Target, an HPr-rel-A system PqqD family protein from Burkholderiales: MQYAFNSSRFALRGWIGHGGVVYDDADSALYEVSESAFQLLSLLKDRVNHSPDQSGQTTAQTAAHLAGLLIGETPEDTDIALVSSVLDDLRTMGVVTCRSA

Starting antibody Fv, with heavy (H:) and light (L:) chains each numbered sequentially: VH: QVQLVQSGAEVKKPGSSVKVSCKASGYTFNRGTLSWVRQAPGQGLEYLGYIATRVLFTNYNDKFKGRVTITADKSTSTAYMELSSLRSEDTAVYYCARLRRSENEDDKSVWGQGTMVTVSS VL: DVVMTQSPLSLPVTLGQPASISCRSSQSLLNSKGDNSLYWFQQRPGQSPRRLIYKASNRDSGVPDRFSGSGSGTDFTLKISRVEAEDVGVYYCMQRGLTPTTFGQGTKLEIK

Here is the predicted structure of the unmutated complex.
Amino acid sequence: MQYAFNSSRFALRGWIGHGGVVYDDADSALYEVSESAFQLLSLLKDRVNHSPDQSGQTTAQTAAHLAGLLIGETPEDTDIALVSSVLDDLRTMGVVTCRSA
Amino acid sequence: QVQLVQSGAEVKKPGSSVKVSCKASGYTFNRGTLSWVRQAPGQGLEYLGYIATRVLFTNYNDKFKGRVTITADKSTSTAYMELSSLRSEDTAVYYCARLRRSENEDDKSVWGQGTMVTVSS
Amino acid sequence: DVVMTQSPLSLPVTLGQPASISCRSSQSLLNSKGDNSLYWFQQRPGQSPRRLIYKASNRDSGVPDRFSGSGSGTDFTLKISRVEAEDVGVYYCMQRGLTPTTFGQGTKLEIK
Repeated sequence: MQYAFNSSRFALRGWIGHGGVVYDDADSALYEVSESAFQLLSLLKDRVNHSPDQSGQTTAQTAAHLAGLLIGETPEDTDIALVSSVLDDLRTMGVVTCRSA
Repeated sequence: QVQLVQSGAEVKKPGSSVKVSCKASGYTFNRGTLSWVRQAPGQGLEYLGYIATRVLFTNYNDKFKGRVTITADKSTSTAYMELSSLRSEDTAVYYCARLRRSENEDDKSVWGQGTMVTVSS
Repeated sequence: DVVMTQSPLSLPVTLGQPASISCRSSQSLLNSKGDNSLYWFQQRPGQSPRRLIYKASNRDSGVPDRFSGSGSGTDFTLKISRVEAEDVGVYYCMQRGLTPTTFGQGTKLEIK
């Protein structure tokens, strides 16, 4: 399962340590997100971490890869489970899209 | 040499807050996690949570969620644990520690020296 | 929360004799990589804890070979082949296989 930020509909605003909001351009509404969600969305929004042939596009990421980026080392199963749970909540909101690997 | 050096003992009144510092040296601060654990006098160990210091990502034990805040300052290689709405049962020695085994096989078990926090009226 | 149950809670041992400490978890600690997320710590009187064993059976750097860990899934054992005076203290098992991290109650080892 690979996840990407739905940048066609949502914009992300906030600061590390203060949490954030997503602006839903379709509804002209703001939604608060948890610090964990903000950190994950920030990673998804700003990622250029694949081969050079993916220039300029948001890259889909697995929960395991995102957990490793958050922890700064090989993630434990509990880290991946935490990240998967947050991403699935964001997917239910439509803020994140997903596809099979 | 890897070290975690904590701030000194504190005496606090019920309802107040305490902020304990933990300065790291001798390793790369922006990798892995730094955890906080406490030990009430004569009692066992209790986990509070961690901070992943590269991006300041935190995860807390739900028992303390809403009362505990873990932060870090990468420029000084220092982590902080703040516990609010203190009660007498929060009297304990508070430790910062690297609980996880790092990918780097040079990883050593490192605990701070502990910070005694006494909550009394 | 995963409950970690240690036995015995108090362990008086004659110097030079073996010691054995049991730790049982309420859920399996075997992770997706085949590792048991179970750790052993020693806390000598007046000191901070230190890790002895990681992933159930691996000794940490600088830990004497008289310490060994074993077990898998839910049942784990820490053994000291010949207890020395410096081994006095409290021993804790800790799990990281399930959130939140939890510790056993501790086993106080004393010399008879």

All structures and binding effects here are computed predictions, not measurements.

## Candidate 1

H:Arg31 in CDR-H1 grazes the target's Ile71 and Gly72, and L:Lys33 in CDR-L1 grazes its Thr74 and Pro75 (target residues carry no prefix). What does H:Arg31→Gln + L:Lys33→Glu do to binding?

Prediction: Binding suffers greatly, and the starting design remains the parent. No reliable pose emerges to explain why, though making the binder more negative may suit this acidic site poorly.

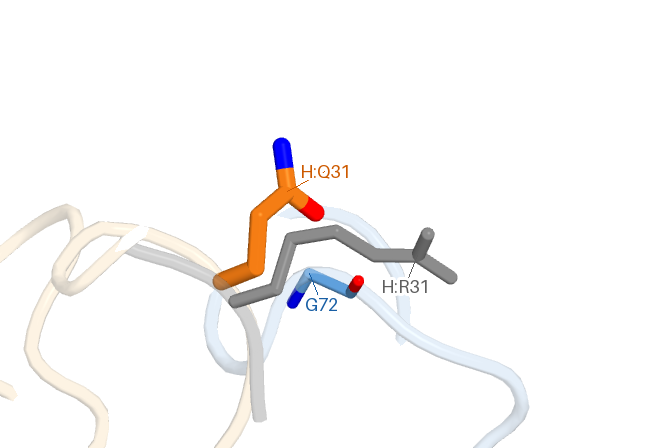
H:Arg31→Gln near Gly72, with the old side chain gray, the new one orange and the target blue. The close-ups each come from a single predicted structure, whose polar contacts are dashed; the description keeps to bonds found in a majority of the models.

## Candidate 2

H:Tyr50 in CDR-H2 rests against Ile71 and hydrogen-bonds to Asp79, while L:Leu30 in CDR-L1 makes no lasting contact. Is it true that H:Tyr50→Phe + L:Leu30→Val would impair recognition?

Prediction: Not true; recognition improves, and this becomes the parent. H:Phe50 keeps Ile71 but loses the hydrogen bond, and L:Val30 remains uninvolved. The hydroxyl seems dispensable, but the contacts do not explain the gain, and neither edit can claim it alone.

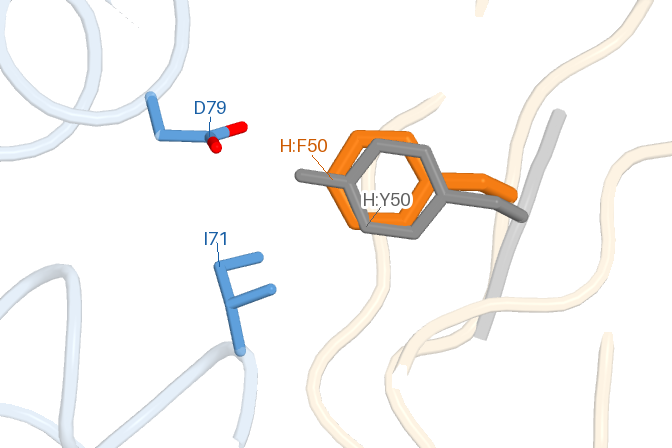
H:Tyr50→Phe beside the target's Ile71 and Asp79.

## Candidate 3

H:Val55 in CDR-H2 lies against Leu70, its backbone hydrogen-bonded to Gln39. How would binding shift with H:Val55→Thr?

Prediction: It would probably strengthen, and the edit is carried forward. Threonine keeps both contacts and adds a hydrogen bond to the backbone of Leu70. Nearby, Ile71 gains contact with H:Phe57 and loses its backbone bond to H:Gly32. The likely advantage is a hydroxyl on a side chain that preserves valine's branched shape.

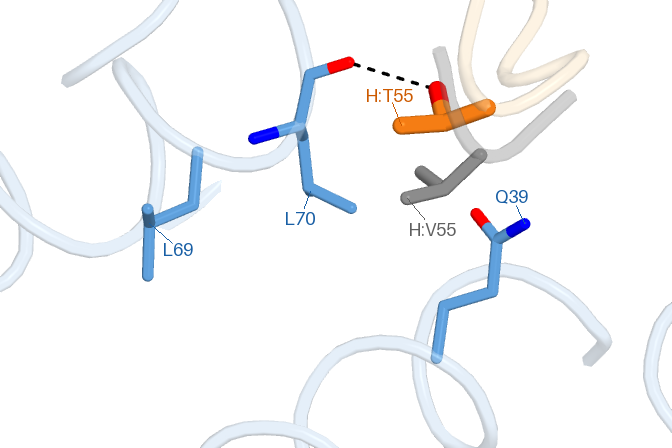
H:Val55→Thr with the target's Gln39, Leu69 and Leu70.

## Candidate 4

In CDR-H3, H:Arg100 presses on Glu76 and forms salt bridges with it and Asp79, while H:Glu103 hydrogen-bonds to Thr74. True or false: H:Arg100→His + H:Glu103→Leu makes a weaker binder?

Prediction: True, it becomes far weaker, and the parent stays. H:His100 hydrogen-bonds to Glu73, and H:Leu103 leans on Glu73 and Thr74. Both bridges vanish, as does one between L:Arg96 and Glu76. New hydrogen bonds elsewhere apparently cannot replace that charge pairing.

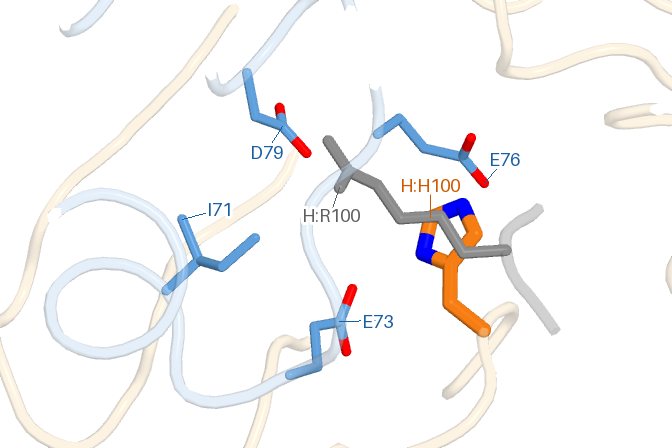
H:Arg100→His among the target's Ile71, Glu73, Glu76 and Asp79.

## Candidate 5

The parent's H:Arg100 still bridges Glu76 and Asp79. What is the effect of H:Arg100→Thr alone?

Prediction: Binding suffers severely, and the edit is dropped. Short, neutral threonine holds no steady contact with the target. This isolates the position and suggests that arginine's reach and positive charge are what the two carboxylates need.

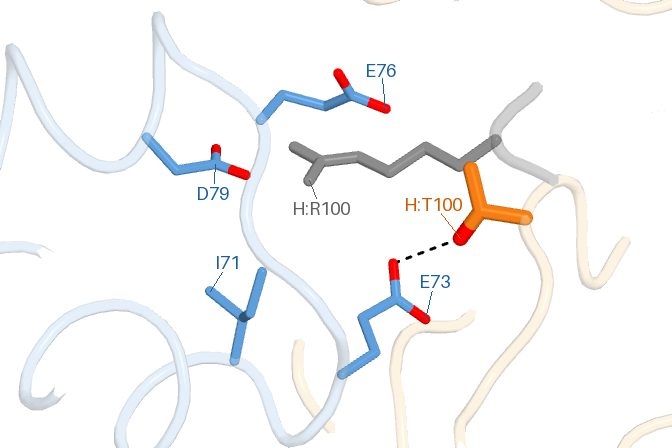
H:Arg100→Thr with the target's Ile71, Glu73, Glu76 and Asp79.

## Candidate 6

H:Phe57 in CDR-H2 nestles against Ser36, Leu70, Ile71 and Leu82. L:Ser32 in CDR-L1 hydrogen-bonds to Asp77 through both backbone and side chain. Would H:Phe57→Leu + L:Ser32→Tyr impair recognition?

Prediction: Yes, recognition is impaired, so the parent stands. H:Leu57 no longer reaches Ile71 or Leu82. L:Tyr32 lies against Pro75, Asp77 and Ile80 and bonds to the backbone of Pro75, but lacks the side-chain bond to Asp77. Reduced hydrophobic cover, the lost bond or both could be responsible.

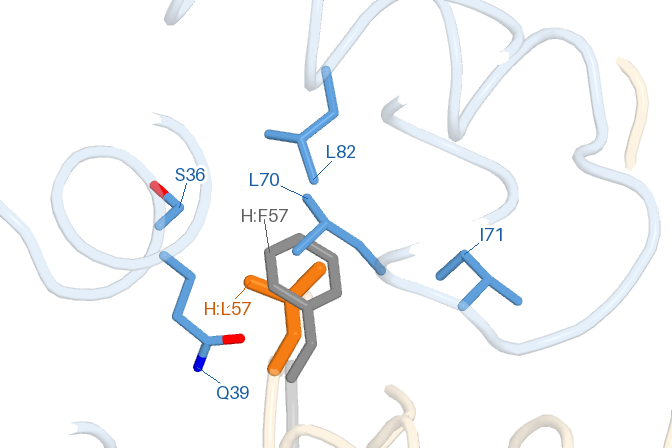
H:Phe57→Leu amid the target's Ser36, Gln39, Leu70, Ile71 and Leu82.

## Candidate 7

H:Thr53 in CDR-H2 has no consistent target partner, and L:Thr99 in CDR-L3 only brushes Thr78. How would binding respond to H:Thr53→Pro + L:Thr99→Trp?

Prediction: It would probably shift little, and neither edit is kept. The proline finds no partner, and even tryptophan merely brushes Thr78. Elsewhere, hydrogen bonds form to the backbones of Leu69 and Ile71, while H:Phe50 and H:Phe57 lose Ile71; these changes may cancel.

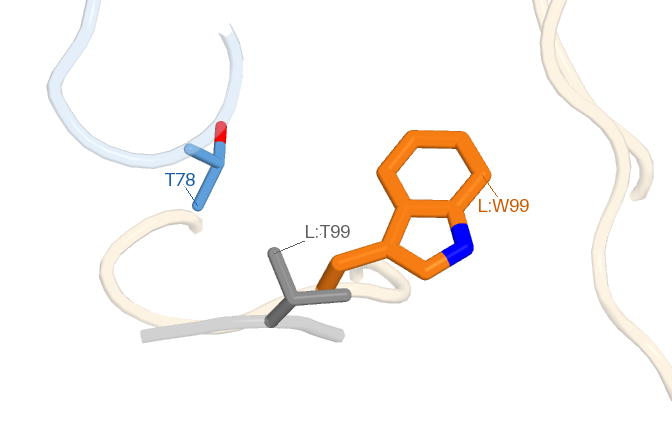
L:Thr99→Trp near the target's Thr78.

## Candidate 8

H:Arg100 pairs with Glu76 and Asp79, while L:Asn31 in CDR-L1 just reaches Asp77. True or false: H:Arg100→Phe + L:Asn31→His weakens binding?

Prediction: True, by a wide margin, and the parent is retained. L:His31 hydrogen-bonds to Asp77, but H:Phe100 only skims Glu73, and L:Arg96 also loses its bridge to Glu76. Aromatic bulk seems no substitute for arginine's charge.

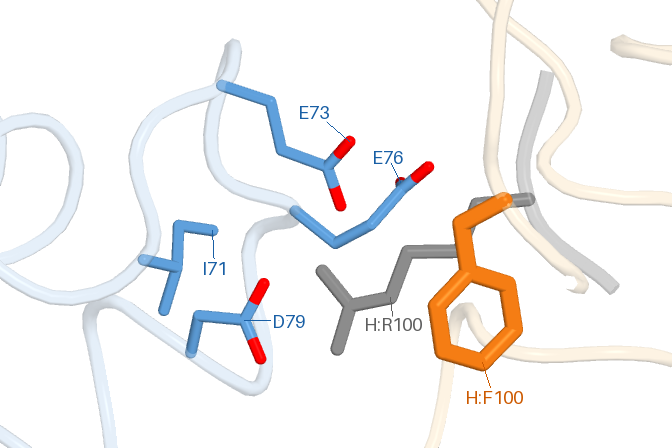
H:Arg100→Phe with the target's Ile71, Glu73, Glu76 and Asp79.

## Candidate 9

In the parent, H:Leu56 in CDR-H2 has no stable contact, and L:Gly97 in CDR-L3 grazes Thr78. How does H:Leu56→Phe + L:Gly97→Ala affect binding?

Prediction: Binding is essentially unaltered, and the parent stays. H:Phe56 scarcely meets Gln39, L:Ala97 still grazes Thr78, and H:Thr55 loses its backbone bond to Gln39. The added bulk probably buries little surface.

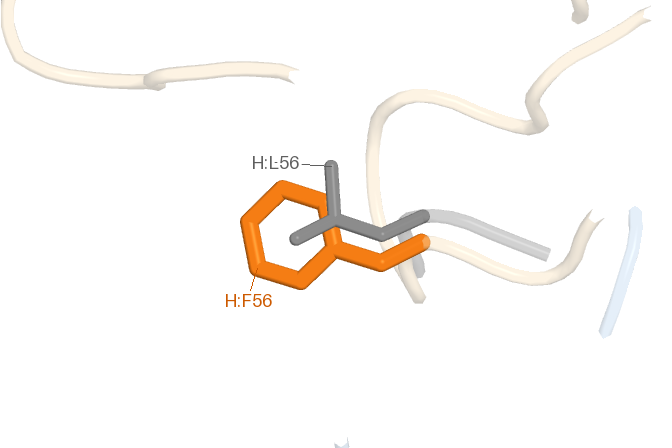
H:Leu56→Phe, with no target residue close enough to show.

## Candidate 10

H:Gly32 in CDR-H1 lightly touches Ile71, Gly72 and Glu73, while L:Ser37 in CDR-L1 makes no lasting contact. Is it true that H:Gly32→Arg + L:Ser37→Met would impair recognition?

Prediction: Not true; recognition improves, and both edits join the parent. H:Arg32 forms a salt bridge with Glu73, which neighbouring H:Thr33 now also contacts and hydrogen-bonds. L:Met37 settles against Glu76. Fuller engagement of this acidic loop plausibly explains the gain, though each edit's share is unknown.

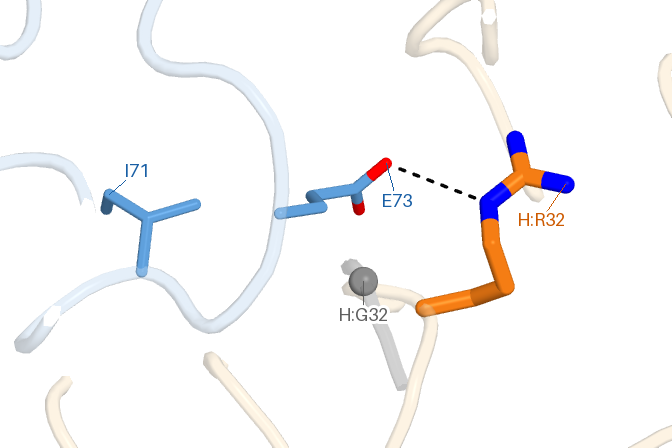
H:Gly32→Arg beside the target's Ile71 and Glu73.

## Candidate 11

L:Asn31 makes only glancing contact with Asp77. How would binding shift with L:Asn31→Asp?

Prediction: It would probably stay about level, and the edit is not adopted. L:Asp31 puts a negative charge near Asp77. Repulsion seems to cost little here, perhaps because water screens this marginal contact.

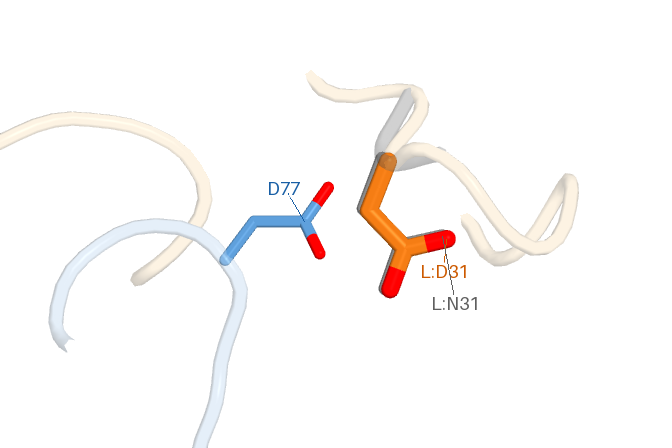
L:Asn31→Asp near the target's Asp77.

## Candidate 12

H:Arg54 in CDR-H2 now rests on Gly72, and H:Asn104 in CDR-H3 has no regular target partner. True or false: H:Arg54→Leu + H:Asn104→Gly makes a weaker binder?

Prediction: False; binding barely shifts, and the parent stands. H:Leu54 also rests on Gly72, suggesting that this contact needs no charge, and H:Gly104 stays uninvolved. Glu73 trades its bridge with H:Arg32 for a hydrogen bond with H:Ser102.

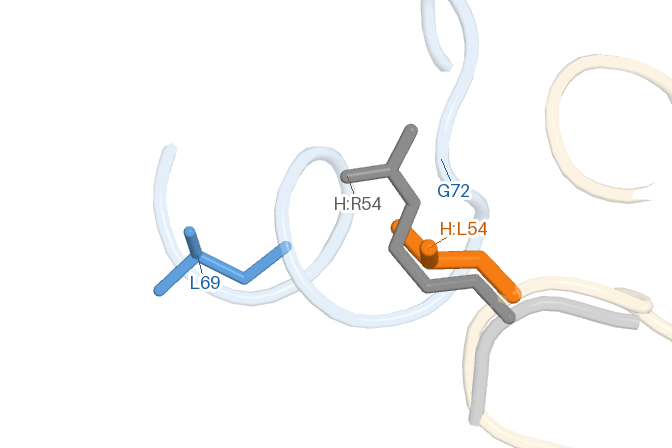
H:Arg54→Leu beside the target's Leu69 and Gly72.

## Candidate 13

H:Arg100 now lies against Glu73 as well as bridging Glu76 and Asp79, and L:Asn31 still brushes Asp77. Would H:Arg100→Ile + L:Asn31→Arg impair recognition?

Prediction: Yes, severely, and both edits are dropped. The pose is too uncertain to assign contacts. Loss of the bridging arginine is the likely cause, given the result with threonine alone.

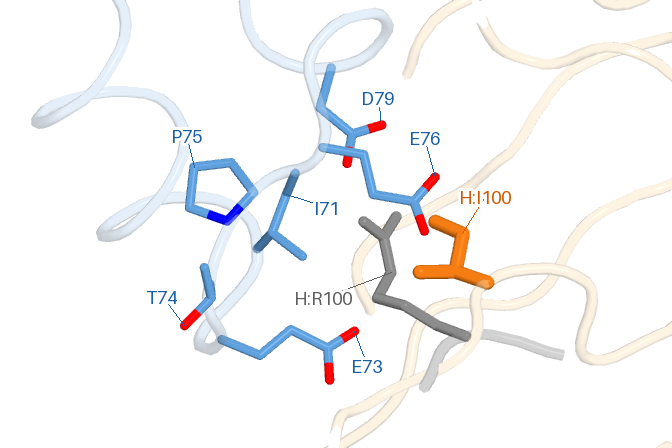
H:Arg100→Ile with target residues including Glu73, Glu76 and Asp79.

## Candidate 14

H:Arg54 lies on Gly72, and L:Asn31 skims Asp77. What effect does combining H:Arg54→Leu + L:Asn31→Asp have?

Prediction: Binding is about unaltered, and the parent remains. Leucine keeps the Gly72 contact, and aspartate again sits near the like-charged Asp77. Both edits appear tolerated, as before.

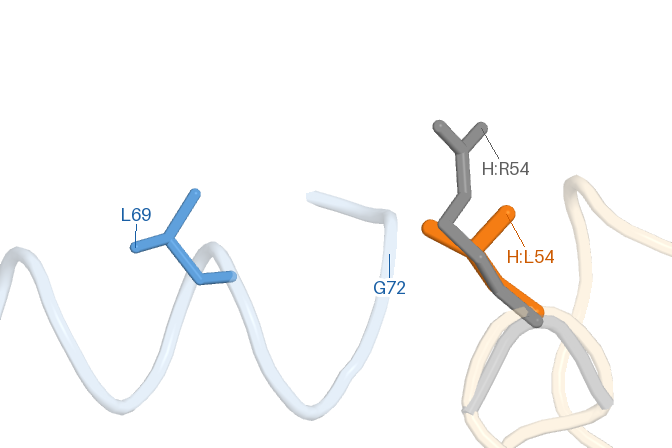
H:Arg54→Leu with the target's Leu69 and Gly72.

## Candidate 15

H:Phe50 sits against Ile71, and L:Leu98 in CDR-L3 just reaches Thr78. Where would H:Phe50→Tyr + L:Leu98→His take binding?

Prediction: It would probably hardly move, and the parent is kept. Both contacts persist, although H:Arg100 no longer presses against Glu76. Tyrosine does not recover its bond to Asp79, and either ring seems acceptable in this setting.

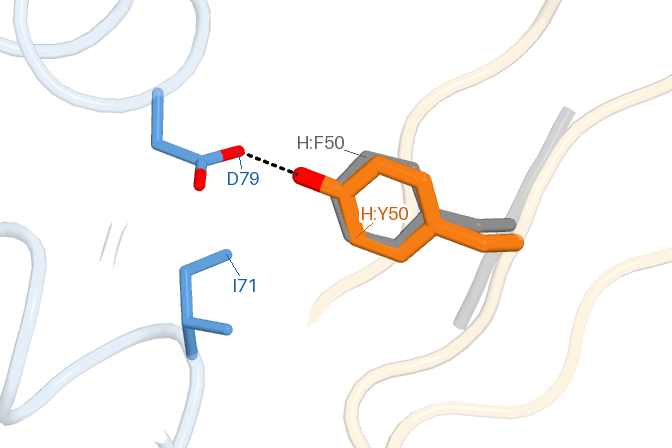
H:Phe50→Tyr beside the target's Ile71 and Asp79.

## What the target wants

Candidate 10 is the best overall, predicted to bind far better than the start through a confidently modelled interface. It carries H:Gly32→Arg + H:Tyr50→Phe + H:Val55→Thr + L:Leu30→Val + L:Ser37→Met.

Final sequence: VH: QVQLVQSGAEVKKPGSSVKVSCKASGYTFNRRTLSWVRQAPGQGLEYLGFIATRTLFTNYNDKFKGRVTITADKSTSTAYMELSSLRSEDTAVYYCARLRRSENEDDKSVWGQGTMVTVSS VL: DVVMTQSPLSLPVTLGQPASISCRSSQSLVNSKGDNMLYWFQQRPGQSPRRLIYKASNRDSGVPDRFSGSGSGTDFTLKISRVEAEDVGVYYCMQRGLTPTTFGQGTKLEIK

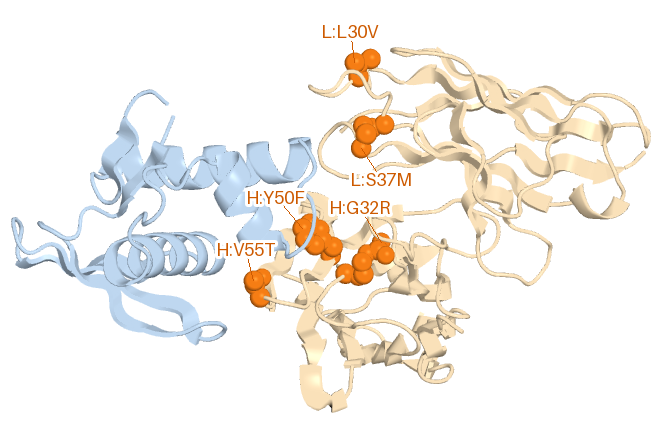
The final complex, with the target pale blue, the binder pale orange and side chains that differ from the start as orange spheres.

Above all, the predictions favor the long, positive H:Arg100 between Glu76 and Asp79. Around it, the favored design meets Glu76 with L:Arg96 and L:Met37, Glu73 with H:Arg32 and H:Thr33, and Asp77 with the small hydroxyl of L:Ser32.

On the hydrophobic patch of Leu70, Ile71 and Leu82, they favor aromatic rings at H:50 and H:57, supported by H:Ala52 and H:Asn59, with H:Thr55 bonding to the target's backbone.

They argue against replacing H:Arg100 and, less certainly because the edits come in pairs, against shrinking H:Phe57, enlarging L:Ser32 or removing the positive charges of H:Arg31 and L:Lys33. Extra bulk at H:56 or near Thr78 brings no predicted benefit.